The target, an Activator of Hsp90 ATPase 1 family protein from Prosthecochloris, or possibly one domain of it: MEEIRTEMIIPARQETVWKVLTNFPLYREWNPVIPEVSGDLGVGRTLEIQIRFPLLPPVRIETHVMMVKPGESFCWKGHMFSGRFVEGFHFFELQSKGPDRTLFVNREVFSGILSGPALVPLARMLQDGYERMNLGLRNYIESGVSH

The starting design, a 74-residue minibinder: MSRRERRRARAERDMQRVAREYQIDISRLEAELEELERRGEGGSPAAREVERALDAEAILFVRYVAYAYYYLNN

The site combines target loops at F53 to P57 and M80 to V86 with nearby L114 and a helical stretch from A118 to D128. It is largely hydrophobic, and two binder helices lie against it. All structures and binding effects here come from computation, and none is an experimental observation. Each candidate makes substitutions in the baseline, the best binder design so far.

Problem. What do A58->L and A66->S do in helix 2?

Solution. Computed binding stays about level, so neither is kept. Binder residue 58 shifts from target F85 to S82, while S66 keeps target P121 but loses L122. Gains and losses may cancel.

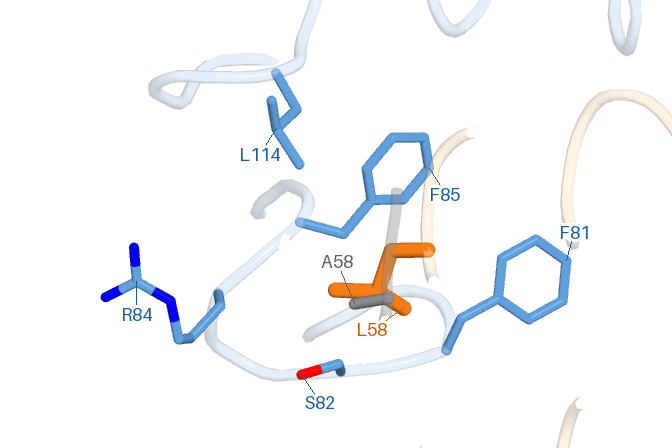
A58->L, with the old side chain gray, the new one orange, and target F81, S82, R84, F85 and L114 blue. Each close-up shows one of several predicted models, with close polar atoms joined by dashes; a bond that most other predictions lack is treated as absent in the text.

Problem. How do the neighbouring substitutions F61->D and V62->Y fare?

Solution. They are predicted to weaken binding. In the baseline, F61 rests on target L56 and F81, and V62 on target F81 and L122. The candidate cannot be placed reliably; a charge and a bulkier ring may both sit poorly on this oily patch.

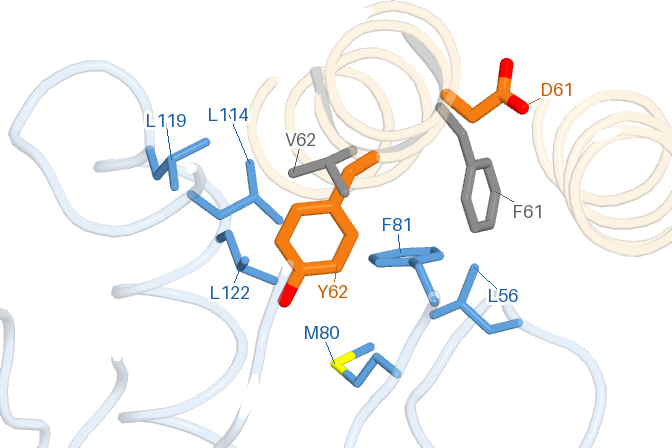
F61->D and V62->Y with target L56, M80, F81, L114, L119 and L122.

Problem. Suppose we pair A19->S in helix 1 with A66->G in helix 2?

Solution. Computed binding goes up, and this becomes the baseline. Binder A19 only grazes target L55, whereas serine hydrogen-bonds to its backbone. G66 gives up most of alanine's contact with target P121 and L122. The new bond is a plausible cause, though neither substitution is tested alone.

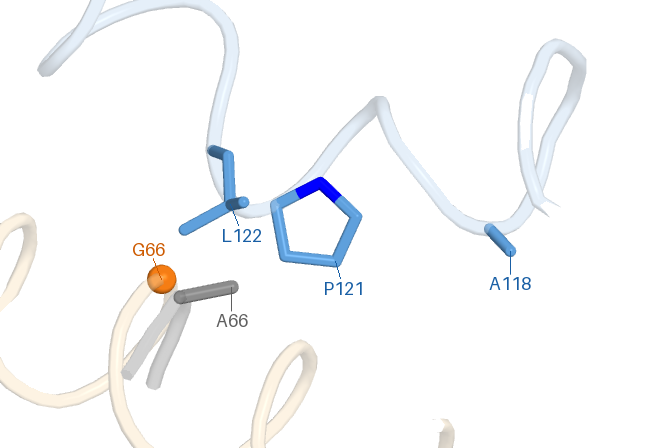
A66->G with target A118, P121 and L122.

Problem. What follows from G66->K and Y67->M?

Solution. A large predicted loss follows, with no dependable bound structure. Baseline G66 lies close to target P121 and L122, and binder Y67 leans on that same proline. Lysine may be too long for the space, although losing the tyrosine could also matter.

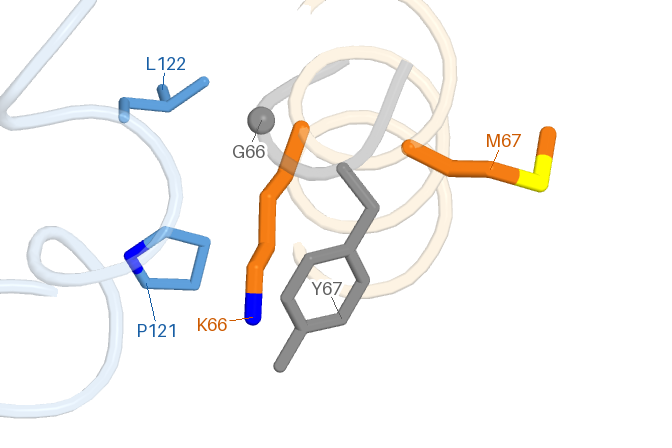
G66->K and Y67->M with target P121 and L122.

Problem. What about an amide on each helix, E30->Q and F61->N?

Solution. Computed binding drops sharply, and the binder's placement becomes uncertain. Baseline E30 only skims target F81 and S82, so suspicion falls more on replacing the ring that covers target L56 and F81 with a small polar group.

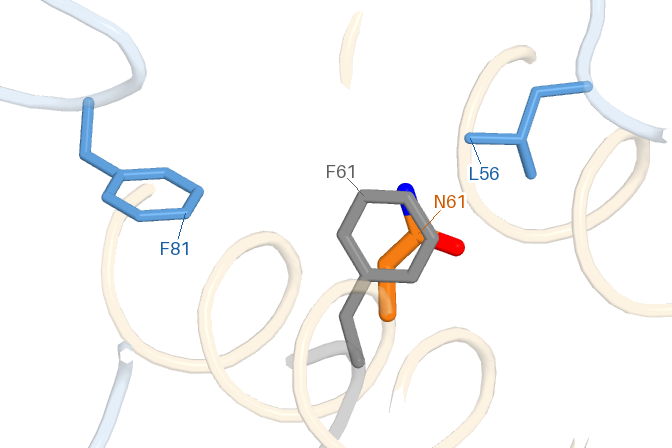
F61->N with target L56 and F81.

Problem. How does helix 2 take V62->I and R63->F?

Solution. Predicted binding is essentially unchanged, and the baseline stands. Binder I62 adds target L114 to valine's contacts, and F63 meets target P121 more fully than arginine does. Contacts lost elsewhere, including binder I59 with target L114, may offset this.

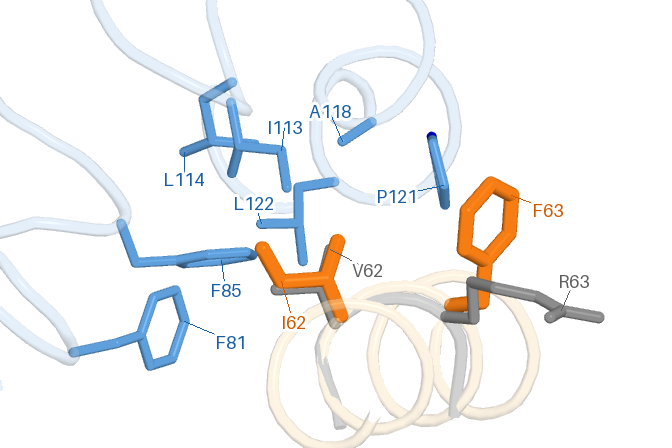
V62->I and R63->F with target residues including F81, L114, P121 and L122.

Problem. What happens when D55->I removes a charge from helix 2?

Solution. It is predicted to strengthen binding and is carried forward. Binder D55 forms a salt bridge with target R84; isoleucine instead nestles against target F85 and I113. Meanwhile binder E37 takes over the bridge, and binder L33 also meets the arginine. The design apparently gains hydrophobic contact while keeping the charge paired.

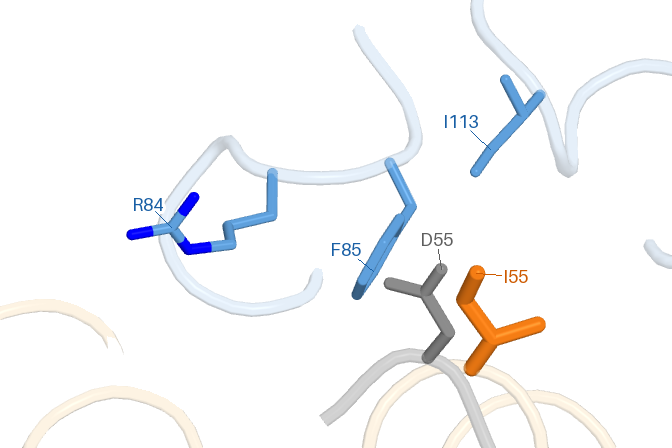
D55->I with target R84, F85 and I113.

Problem. Where do two alanines, E37->A and F61->A, take us?

Solution. Computed binding goes down. Neither alanine keeps a steady hold on the target, so the salt bridge to its R84 and the ring contact with its L56 and F81 both vanish. Their separate costs are unknown.

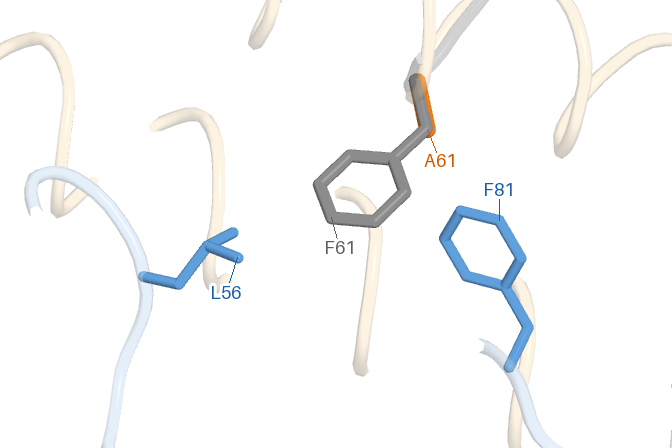
F61->A with target L56 and F81.

Problem. Y69->F removes one hydroxyl from helix 2. What is the effect?

Solution. The predicted loss is large. The ring still lies against target L55, R124, M125 and D128, but the hydrogen bond to D128 is gone, as is contact with target P54. Since most packing survives, the hydroxyl's bond to the carboxylate probably matters most.

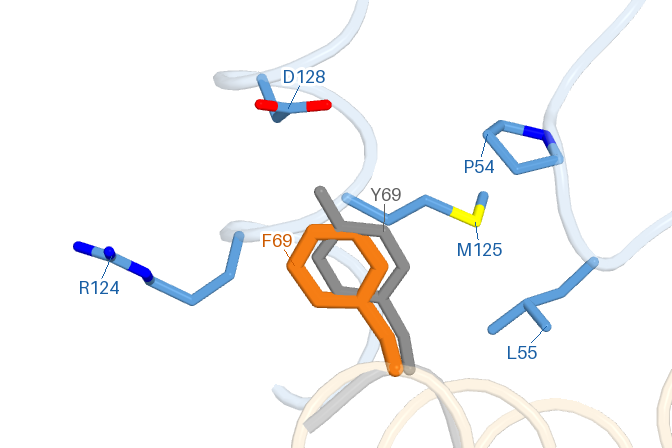
Y69->F with target P54, L55, R124, M125 and D128.

Problem. And if E12->D shortens an acidic side chain in helix 1?

Solution. This is predicted to weaken binding. Like glutamate, aspartate touches target L55, and it even adds a hydrogen bond to that residue's backbone. The contacts do not explain the result.

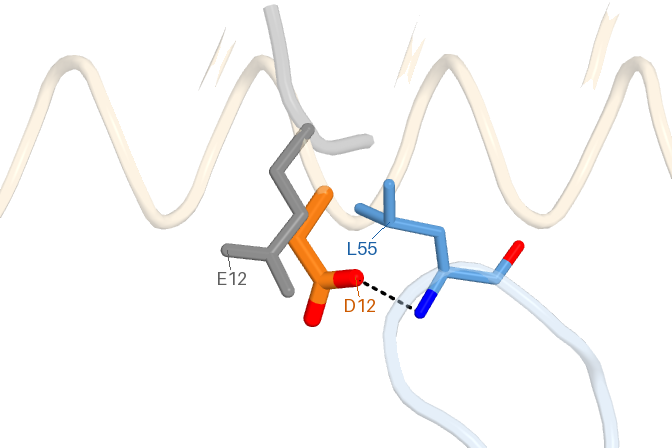
E12->D with target L55.

Problem. What comes of Q16->E and I26->S in helix 1, with L54->A in helix 2?

Solution. Computed binding falls steeply, leaving no trustworthy arrangement to inspect. In the baseline, these residues meet target L55, F81 and F85, respectively. Shrinking two hydrophobic side chains probably uncovers the target's rings, and the added charge may contribute.

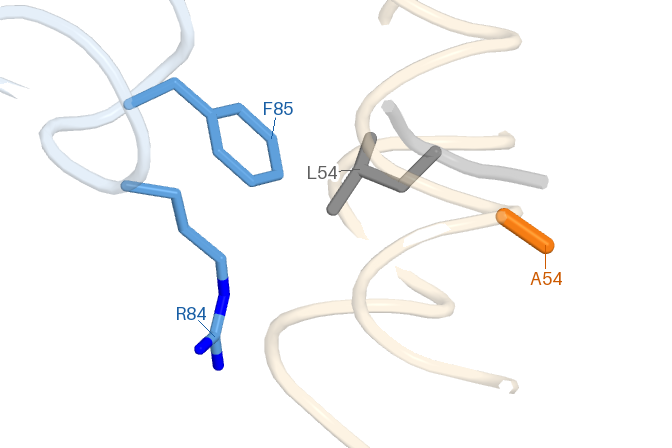
L54->A, laid onto the earlier design's pose, with target R84 and F85.

Problem. How about E37->D together with L54->F?

Solution. The pair is predicted to weaken binding greatly, and its geometry is uncertain. Aspartate may be too short to keep the bridge to target R84, while phenylalanine may fit less well than leucine beside target F85.

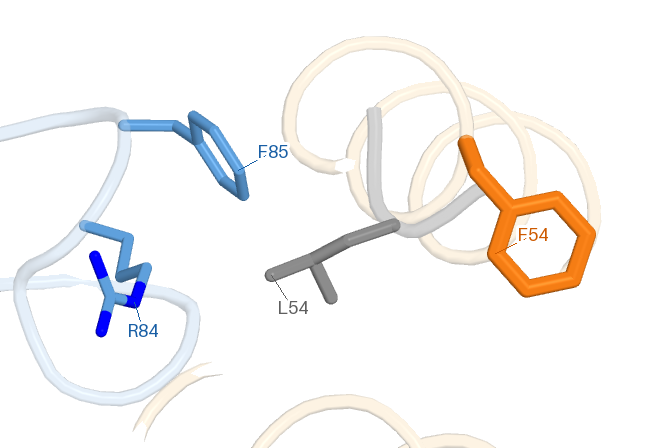
L54->F, laid onto the earlier design's pose, with target R84 and F85.

Problem. What do we expect from E34->Q in helix 1 and L54->I?

Solution. Computed binding hardly moves, and neither is adopted. Binder residue 34 loses only a faint contact with target R84. Isoleucine, similar to leucine in size and greasiness, preserves the contact with target F85.

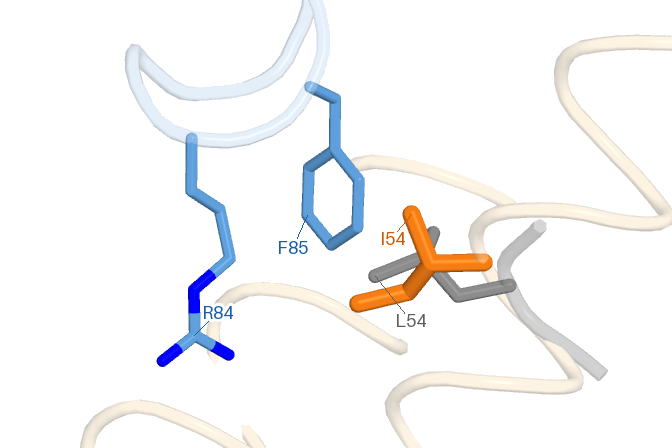
L54->I with target R84 and F85.

Problem. What do Y69->M and L72->M do near the end of helix 2?

Solution. They bring a large predicted loss, with no clear way of docking. Baseline Y69 spans the target's P54 loop and D128 helix, and binder L72 touches target L55. Methionine has neither ring nor hydroxyl, so the result is consistent with Y69->F.

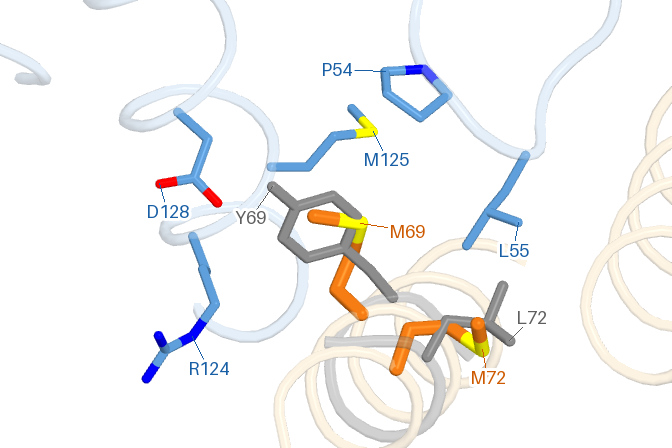
Y69->M and L72->M with target P54, L55, R124, M125 and D128.

Problem. Suppose M15->G trims helix 1 while A58->Y adds bulk to helix 2?

Solution. A predicted gain makes this the baseline. Binder A58 by now touches target F81; tyrosine reaches V86 and L114 as well, plausibly filling a hydrophobic hollow. G15 largely releases target L55, while binder Q16 and S19 gain contact with target L56. Either substitution could contribute.

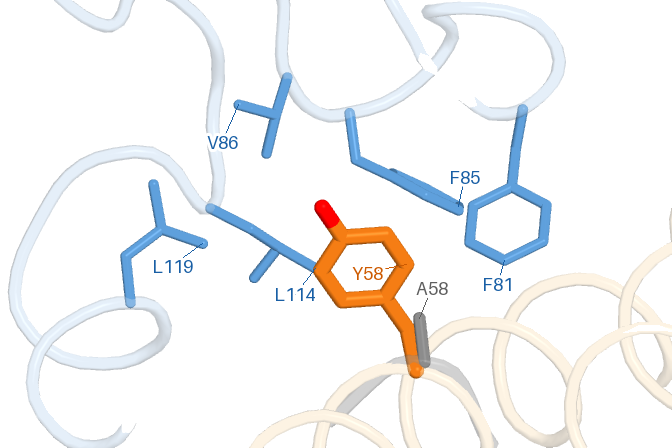
A58->Y with target F81, F85, V86, L114 and L119.

Problem. How do E12->I and Q23->M in helix 1 fare alongside A46->E in helix 2?

Solution. Computed binding rises, and all three are kept. Binder M23 retains glutamine's contacts with target P57 and F81 and adds M80, a nonpolar setting that should suit methionine. I12 only brushes target P54, and residue 46 has no lasting target contact before or after. M23 is thus the likeliest contributor, though unproven.

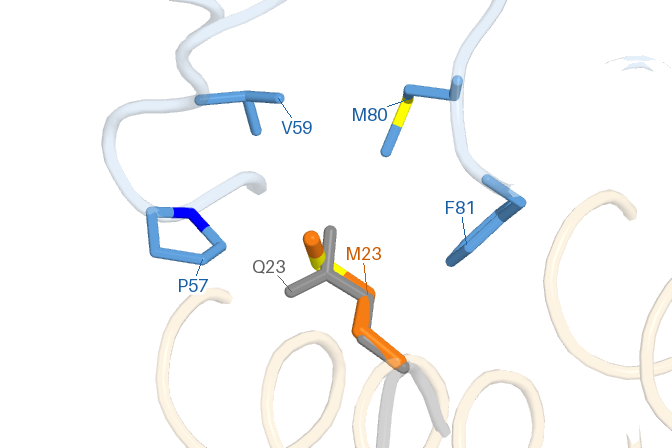
Q23->M with target P57, V59, M80 and F81.

Problem. What results from A11->I, S19->F and E30->S, all in helix 1?

Solution. Computed binding goes far down. Binder F19 spreads across target L56, P57, V59, M80 and F81 but forfeits serine's bond to the L55 backbone. Baseline E30 now hydrogen-bonds to the side chain and backbone of target S82, which S30 scarcely reaches. Residue 11 stays peripheral. The lost bonds may outweigh the added hydrophobic contact.

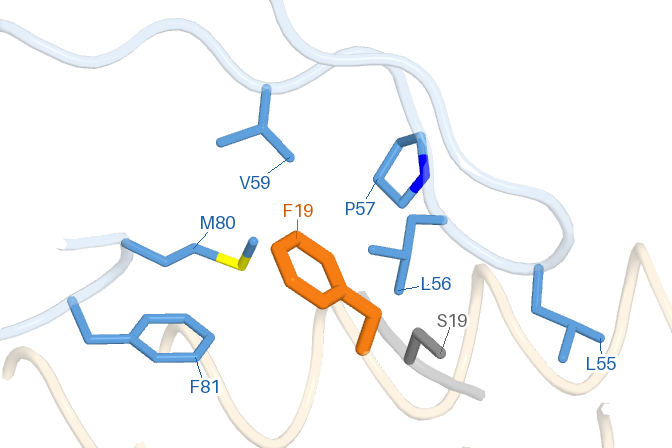
S19->F with target L55, L56, P57, V59, M80 and F81.

Problem. What if we combine I26->K and R63->W?

Solution. A large predicted loss leaves the baseline in place. Binder K26 keeps contact with target F81 and bonds to its backbone, and W63 covers target P121 more than arginine does. However, binder E30 loses its bond to the target S82 backbone. Lysine may disturb that arrangement or be costly to bury, though tryptophan cannot be cleared.

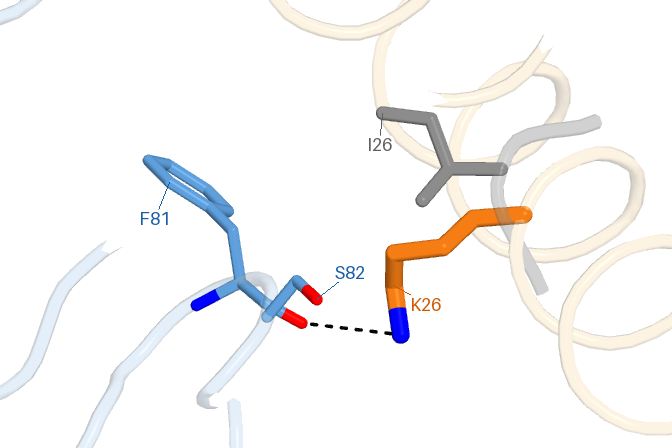
I26->K with target F81 and S82.

The best design overall is this remaining baseline: MSRRERRRARAIRDGQRVSREYMIDISRLEAELEELERRGEGGSPEAREVERALIAEYILFVRYVGYAYYYLNN

It carries E12->I, M15->G, A19->S, Q23->M, A46->E, D55->I, A58->Y and A66->G. Its interface is modelled with confidence, and its predicted binding is far stronger than that of the starting design.

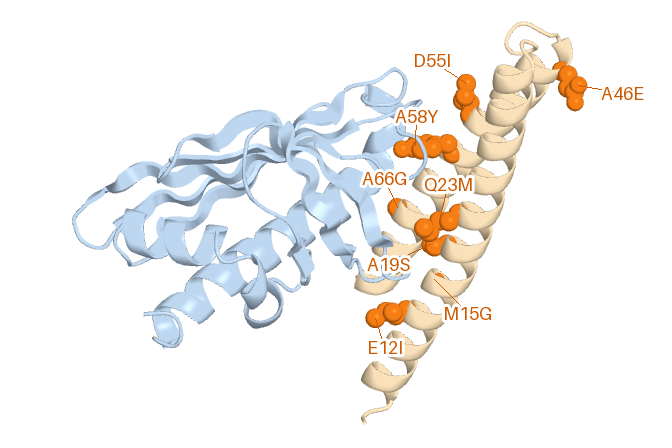
The whole final complex, target pale blue and binder pale orange, with side chains that differ from the start as orange spheres.

What, then, does this target want? The predictions favor hydrophobic cover for its loops: binder M23, I26, Y58 and F61 around target F81, and aliphatic side chains at binder positions 54 and 55 against target F85. Valine or isoleucine at binder position 62 suits target L122, with a small residue at 66. They also favor well-placed polar partners: binder Y69 for target D128, S19 for the target L55 backbone, E30 for target S82, and E37 for target R84. The evidence is cleanest for binder I55 and Y69, each tested alone; the rest is inferred from combined substitutions.

The predictions argue against removing the binder's Y69 hydroxyl or placing aspartate at 12. Less directly, they disfavor small or polar residues at 61, polar ones at 26, lysine at 66, and trading the hydrogen bonds at 19 and 30 for extra bulk.